Researcher: The target is a universal stress protein from Pseudomonadota: MYKDILVTIDFDHDESWSKALPAAIREAKIDGARLHILTVVPTVGMSMVGQFFPKGYEKKVLATYNDRLHEFVAANVPSDIKVQHIVGQGTVYEVILQIAEKTNCDLIVMGAHRPELKDYLLGPNAARVVRHANCSVLVVRD

The starting design is a 65-residue minibinder: HRRLTKDEAADLFLREADKFLAAAKRKLGPGPVRFLFDLKDGELRVRVGRFVMRMHRRTGELEFS

Predicted starting complex, target first:
């Protein structure tokens, strides 16, 4: 059914992927879908890097994220699943929507981030993604 | 008869989805919850376990099953 599945990983918050990634893997196995695994480097962090470090250090930061993502996938995703590794930079929900469109994903899988407001079941990124996505969105929350 | 804009429909759907998810979670009990949001011709849907809420995109009419 699904052909291209996007799942997002926030390395600083295990809850962003601890339930969502297994769900995405299960969906990928059912249909033989390719799994696009995205991590986003926030723009604010890169602005601070450019301000305090030598020119070109931003490329080193992005390369480090890419290495970390490859290691993460090797440790957490079965080798028989086709994976595309993606490091994005910018506002989290905007990057998610842009990559989903660019890669023609037909499913976006997201975990719940720890919301500041107890009454909201969707985090602000998930709500923004659901609002604007042109494909199905699976949200996994604890 | 009133037609919702895309933004009005999204706002209404997400607000009603929060109520729906809270109610469904109380019936399903503790533990991880998966909610699938689907976009189909003229309809917004959210599924949690066996519970489904549908909303007609243009009218905002809700259906539960």
């Amino acid at each position: 059914m699904y052909k291209d599945i996007l799942v997002t990983i926030d390395f600083d918050h295990d809850e962003s992927w601890s339930k969502a990634l297994p769900a995405a893997i299960r969906e990928a196995k059912i249909d033989g879908a390719r799994l696009h695994i995205l991590t986003v480097v926030p723009t604010v962090g890169m602005s601070m890097v450019g301000q305090f470090f030598p020119k070109g250090y931003e490329k080193k930061v992005l390369a480090t994220y890419n290495d970390r993502l490859h290691e993460f996938v090797a440790a957490n995703v079965p080798s028989d699943i086709k994976v595309q590794h993606i490091v994005g930079q910018g506002t989290v929900y905007e990057v998610i929507l842009q990559i989903a469109e660019k890669t023609n994903c037909d499913l976006i899988v997201m975990g719940a981030h720890r919301p500041e407001l107890k009454d909201y079941l969707l985090g602000p990124n998930a709500a923004r993604v659901v609002r604007h996505a042109n494909c199905s969105v699976l949200v996994v929350r604890d | 008869h009133r037609r919702l804009t895309k933004d009005e429909a999204a706002d209404l759907f997400l607000r009603e989805a929060d109520k729906f998810l809270a109610a469904a979670k109380r019936k399903l009990g503790p533990g991880p919850v998966r909610f699938l949001f689907d976009l189909k011709d003229g309809e917004l849907r959210v599924r949690v376990g066996r519970f489904v809420m549908r909303m007609h995109r243009r009218t905002g009419e809700l259906e539960f099953s």

Where do they meet?

Modeller: All structures and effects on binding here are a prediction model's estimates, presumably reasonable but unmeasured. The site centres on the target strand from S136 to R141, flanked by L121 and L122 in a loop and R26, V130 and R131 in helices. The binder's first strand pairs with that strand through the backbones of V33, F35 and F37. Its first helix lays L14 against target V130 and L21 against target L121, while D7 and D11 form salt bridges with target R131.

Researcher: Each round is compared with the parent, the best design so far. What does R to Q at position 34, in the binder's strand, do?

Modeller: Predicted affinity holds steady, and the parent stays. R34 rests on target V140, near the like charge of target R26. Glutamine removes that charge and touches target L138 as well as V140, so relieving the repulsion appears insufficient by itself.

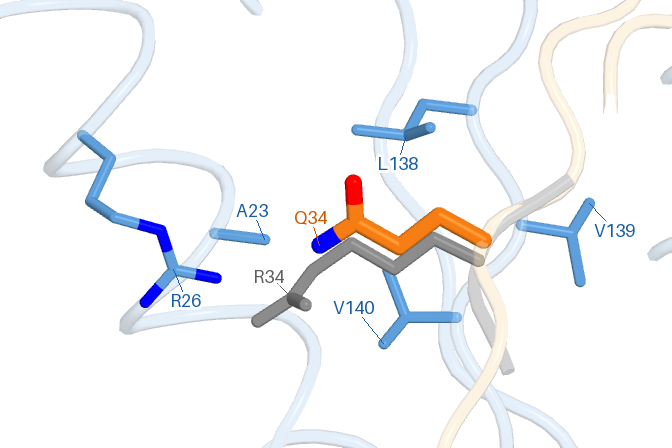
R to Q at position 34, with the old side chain gray, the new one orange and target residues, including R26, L138 and V140, blue. Throughout, dashed lines are the polar contacts of just the one model drawn; only those that persist from model to model count as bonds in the text.

Researcher: What about D to P at position 11, in the helix, with F to V at position 37, in the strand?

Modeller: The modelled interface deteriorates sharply. In the parent, D11 pairs with target R131 and F37 lies against target L122, V130, V137 and V139; the variant cannot be placed reliably. Proline may disrupt the helix and valine may underfill the hydrophobic patch, but their effects cannot be separated here.

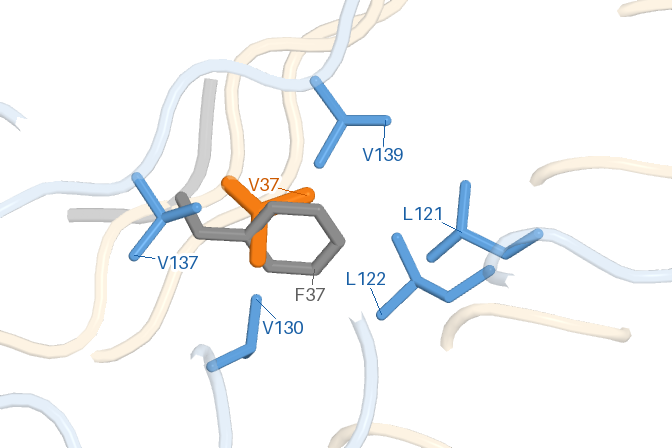
F to V at position 37, with target L122, V130, V137 and V139.

Researcher: And F to D at position 37 alone?

Modeller: Predicted affinity falls steeply, and no dependable binding arrangement emerges. Aspartate would put a charge where the ring meets four hydrophobic target side chains, which probably sacrifices packing and adds the cost of stripping water from a carboxylate.

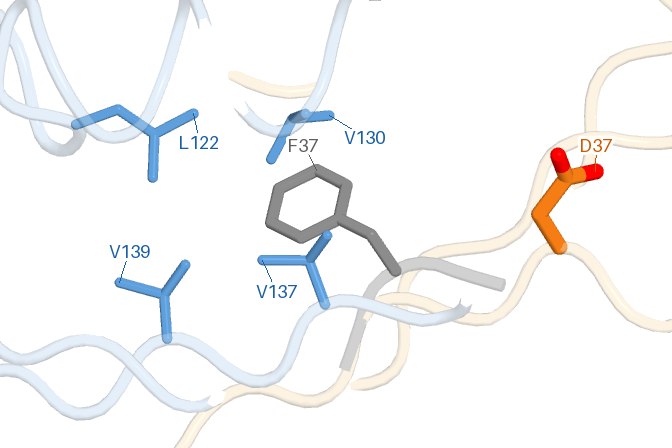
F to D at position 37, laid onto the parent's pose beside target L122, V130, V137 and V139.

Researcher: How about F to E at position 35 with D to A at position 38, both in the strand?

Modeller: The pair is predicted to be damaging. F35 ordinarily contacts target L122, V139 and R141, and D38 hydrogen-bonds to target S136. The new contacts are uncertain. A charge on a largely nonpolar surface is a plausible cause, though neither replacement is isolated.

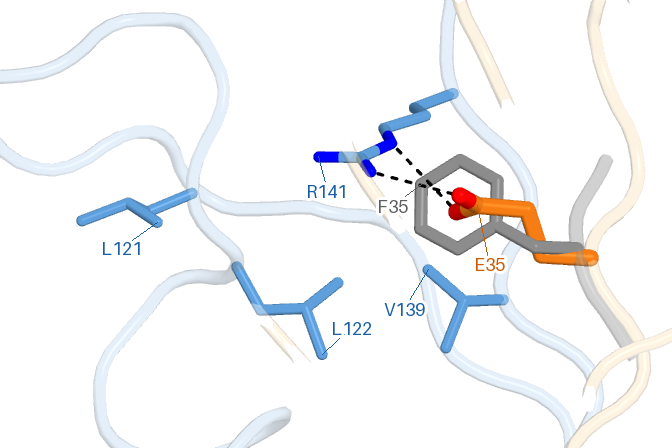
F to E at position 35, with target L122, V139 and R141.

Researcher: What follows from P to Q at position 32, in the loop before the strand?

Modeller: Predicted affinity falls, and the binder's placement becomes unclear. P32 only grazes target K19, R141 and D142, so its contacts explain little. Proline's rigidity may help position the strand.

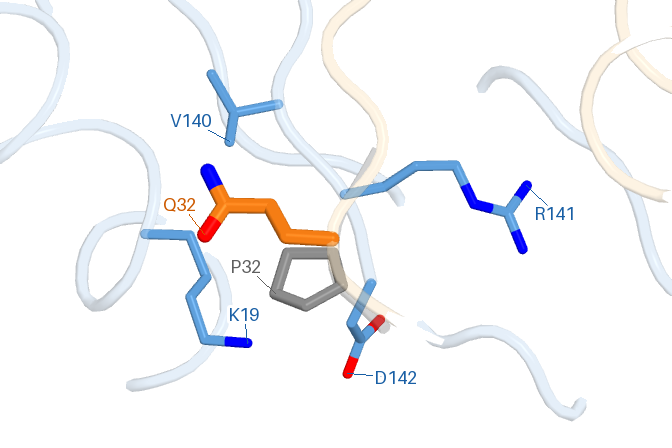
P to Q at position 32, with target K19, R141 and D142.

Researcher: And L to R at position 36, in the strand?

Modeller: That is predicted to be tolerated, without a gain, so it is not kept. Leucine's packing against target L138 gives way to a hydrogen bond with target Y2 and a salt bridge with target E27, apparently an even trade.

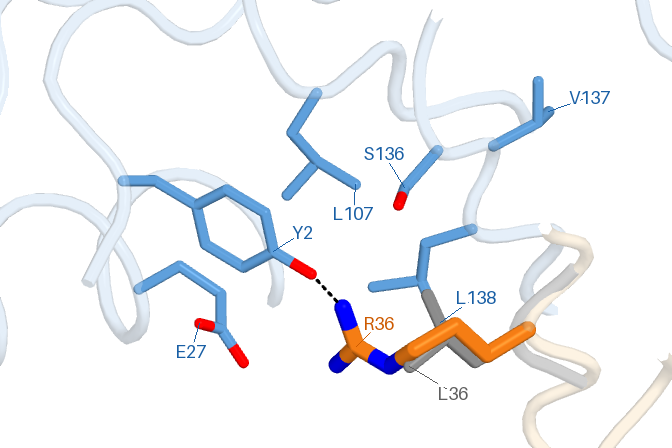
L to R at position 36, with target Y2, E27 and L138.

Researcher: What about R to E at position 3, in a loop, with D to A at position 38?

Modeller: The modelled interface is about as good as before, and the parent stays. Position 3 has no lasting target contact either way. A38 gives up the hydrogen bond to target S136, while binder R34 picks up target L138. That hydrogen bond seems dispensable in this setting.

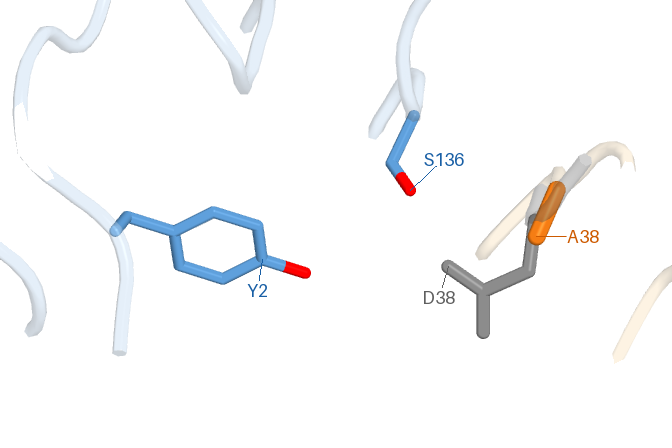
D to A at position 38, with target Y2 and S136.

Researcher: How does L to A at position 14, in the helix, fare?

Modeller: The modelled interface deteriorates. L14 leans on target V130, whereas the alanine variant has no trustworthy docking position. A methyl group is probably too short to support the helix against the target.

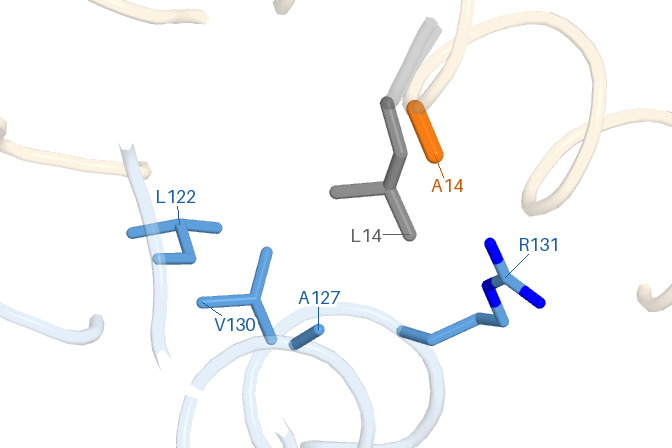
L to A at position 14, with target L122, V130 and R131.

Researcher: And L to V at position 21, further along that helix?

Modeller: Predicted affinity rises greatly, and this becomes the parent. L21 touches target L121, yet V21 has no steady partner. Elsewhere, binder L14 shifts from target V130 to L122, binder F35 gains target L121, and binder K6 hydrogen-bonds to the backbone of target A133, while binder A10 leaves target R131. The smaller side chain may let the binder settle differently, so the benefit looks indirect.

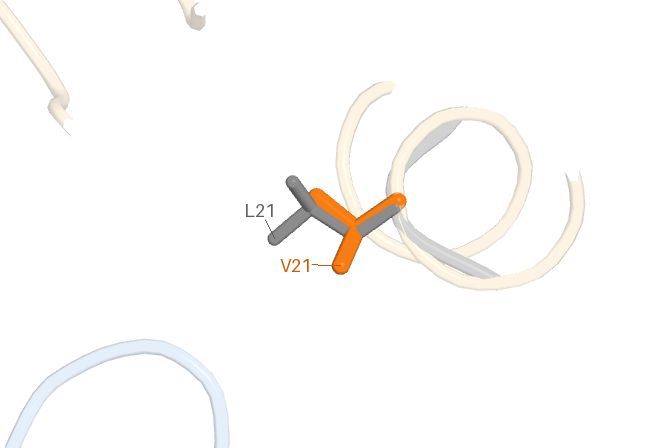
L to V at position 21, with the old binder laid onto the new pose and no target residue near enough to draw.

Researcher: With V21 in place, what does V to M at position 33, in the strand, do?

Modeller: It is predicted to be severely damaging. The backbone hydrogen bond to target R141 survives, but binder K6 and K25 lose theirs to the backbones of target A133 and D142, and binder F35 leaves target L122. The longer, unbranched side chain may disturb how the binder sits.

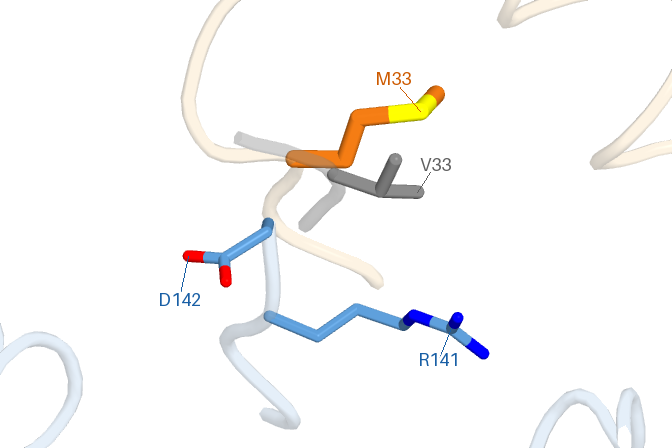
V to M at position 33, with target R141 and D142.

Researcher: What about R to D at position 34 with D to Y at position 38?

Modeller: Predicted affinity falls a long way. D34 still meets target V140, and Y38, like this parent's aspartate, only brushes target S136. Binder A10 regains target R131, but the same K6 and K25 hydrogen bonds disappear, as does binder L14's contact with target L122. An acid near target R26 might look attractive, yet the pair appears to unsettle the wider interface, and neither replacement can be singled out.

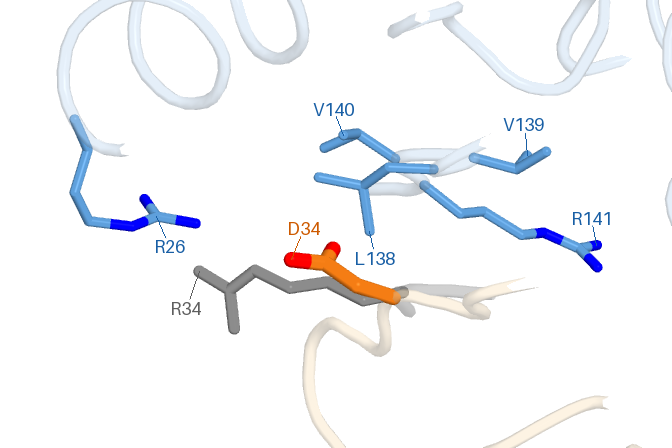
R to D at position 34, with target R26, L138 and V140.

Researcher: And D to R at position 38 alone?

Modeller: The modelled interface deteriorates. Both residues make only marginal contact with target S136, and binder K6 even gains a hydrogen bond to the backbone of target R131. The contacts do not explain this result.

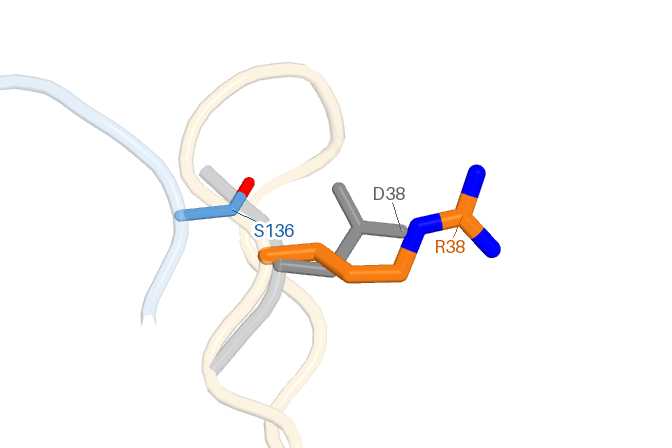
D to R at position 38, with target S136.

Researcher: What happens with L to P at position 14?

Modeller: There is a large fall in predicted affinity. In this parent L14 sits against target L121 and L122, while proline scarcely reaches L121. It also lacks the backbone NH that helical hydrogen bonding needs, so distortion may compound the lost packing.

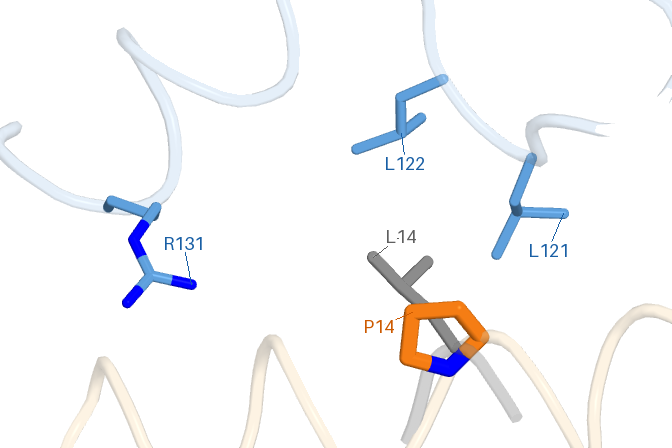
L to P at position 14, with target L121, L122 and R131.

Researcher: How about R to Y at position 34?

Modeller: The modelled interface improves, and Y34 joins V21 in the parent. Tyrosine keeps the contact with target V140 and hydrogen-bonds to target R26, where arginine presents a like charge. Binder P32 also gains packing against target K19, and binder K6 bonds to the backbone of target R131. Since glutamine makes no difference in the starting design, the ring and hydroxyl probably offer something beyond charge removal.

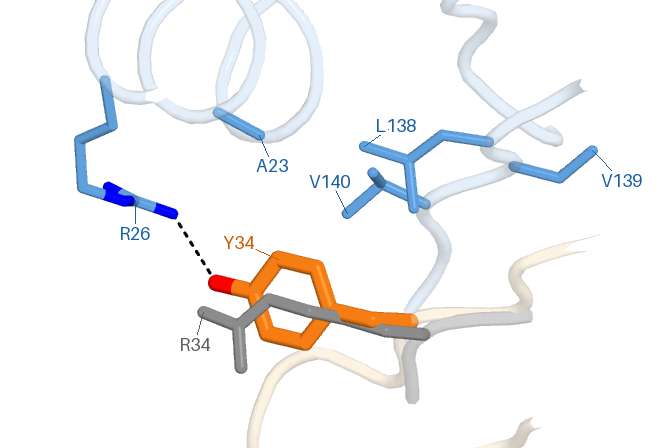
R to Y at position 34, with target A23, R26 and V140.

Researcher: On that parent, what does F to T at position 37 do?

Modeller: Predicted affinity falls sharply. Threonine keeps the backbone pairing with target V137 and the contact with V130, and adds hydrogen bonds to target S136 and V137. However, packing against target L122 and V137 goes, along with binder P32's contact with target K19 and binder D38's bond to target S136, which this parent has. Extra polar bonds apparently cannot replace the ring's bulk.

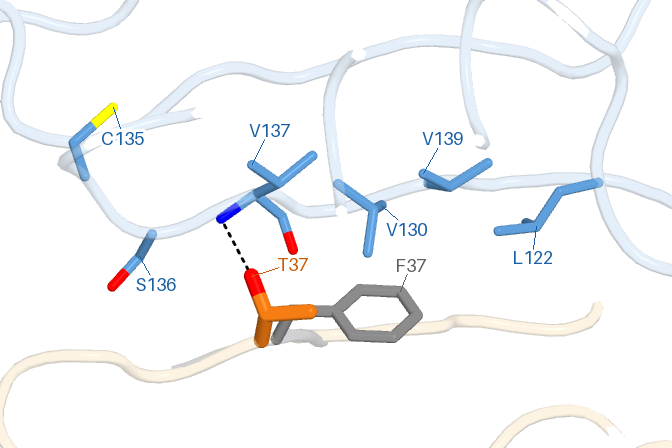
F to T at position 37, with target L122, V130, S136 and V137.

Researcher: And F to V at position 37 by itself?

Modeller: This too is predicted to be highly damaging. Valine preserves the backbone pairing, but of the ring's packing partners it retains only target V130, and the same P32 and D38 contacts vanish. Being hydrophobic and suited to a strand seems insufficient without the reach of phenylalanine.

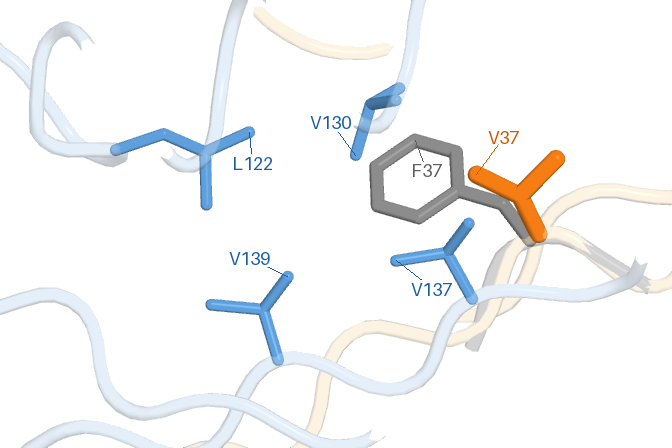
F to V at position 37, with target L122, V130 and V137.

Researcher: What about D to E at position 38 with L to E at position 39, its strand neighbour?

Modeller: The modelled interface deteriorates. E38 loses the hydrogen bond to target S136, and E39 keeps none of leucine's contacts with target N134, C135 and S136. Binder K6 also lets go of target R131 and A133, and new packing by binder A10, V21 and Y34 apparently does not compensate. Losing the leucine may matter, but this round does not isolate it.

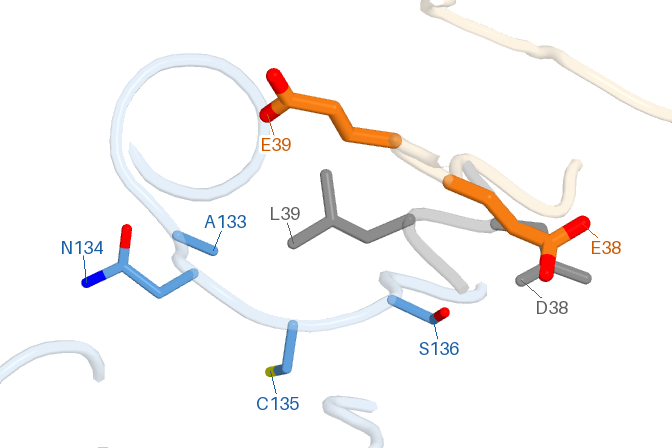
L to E at position 39 and D to E at position 38, with target N134, C135 and S136.

Researcher: And D to A at position 38 with K to R at position 40, also in the strand?

Modeller: Predicted affinity falls heavily, with no reliable bound arrangement. In the parent, D38 bonds to target S136 and K40 only skims target M1 and S136. A38 is tolerated in an earlier round, so the cause could be R40, the combination, or a greater reliance on D38 in this parent.

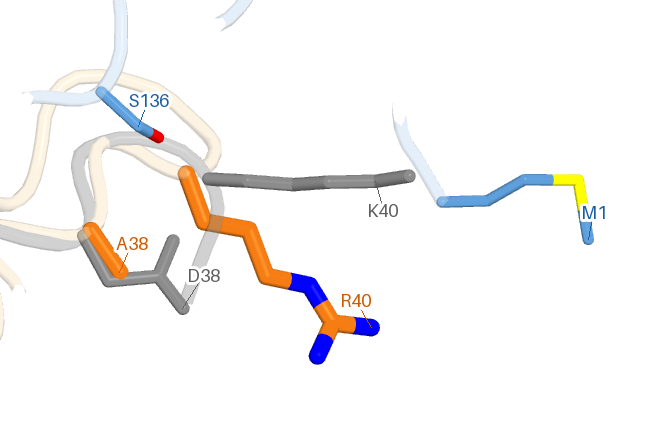
K to R at position 40 and D to A at position 38, with target M1 and S136.

Researcher: What about D to A at position 18, in the helix, with F to M at position 35?

Modeller: The pair is predicted to be advantageous, and both are carried forward. Position 18 stays at the fringe of target L121, with alanine also grazing target D119. M35 keeps the backbone pairing with target V139 and the contact with L121, while trading packing on target L122 and R141 for V139. Binder A10, V21 and Y34 gain target R131, L121 and A23 respectively, though binder K6 loses its contacts with target R131 and A133. A flexible methionine may fit better, or removing an acid near target D119 may help; the credit cannot be divided.

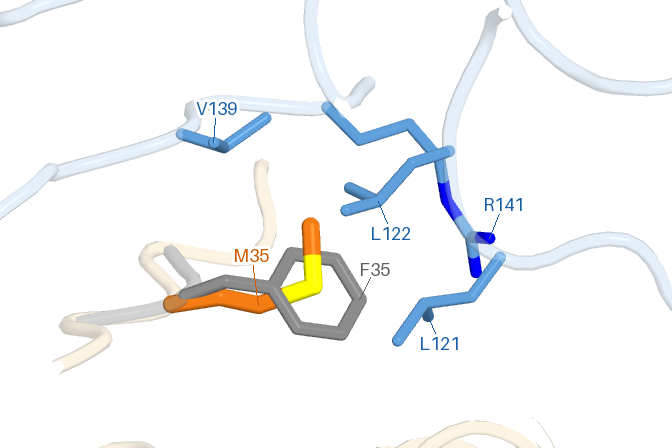
F to M at position 35, with target L121, L122, V139 and R141.

Researcher: Which design ranks highest overall?

Modeller: The one carrying A18, V21, Y34 and M35. Its interface is confidently modelled, and its predicted affinity is far above that of the start: HRRLTKDEAADLFLREAAKFVAAAKRKLGPGPVYMLFDLKDGELRVRVGRFVMRMHRRTGELEFS

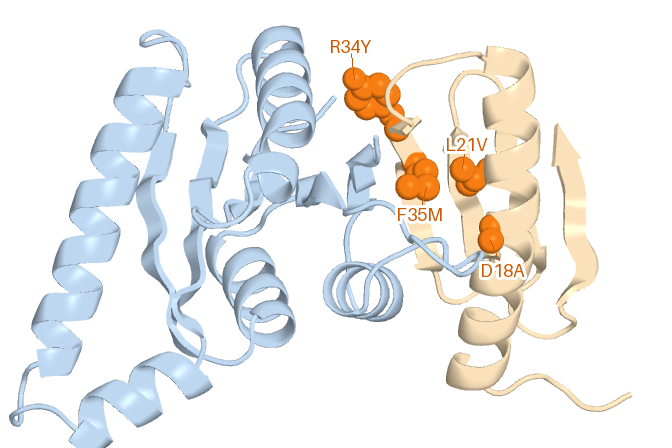
The whole final complex, with the target pale blue, the binder pale orange and side chains that differ from the start as orange spheres.

Researcher: What does this target want from a binder?

Modeller: The predictions favor a strand whose positions 33, 35 and 37 pair with the backbones of target R141, V139 and V137. They prefer a large hydrophobic ring at 37 against target L122 and V130, a nonpolar side chain such as methionine at 35, and tyrosine at 34 to meet target R26 and V140. P32 and V33 are best retained, while position 36 accepts leucine or arginine. D38 and L39 are the safer choices, though that evidence comes mostly from paired replacements.

On the helix, the predictions favor leucine at 14 and the smaller valine at 21, and the top design keeps D7 and D11 paired with target R131. They argue against proline in that helix, small or charged residues at 37, methionine at 33, arginine at 38 and, less certainly, acids at 35 and 39.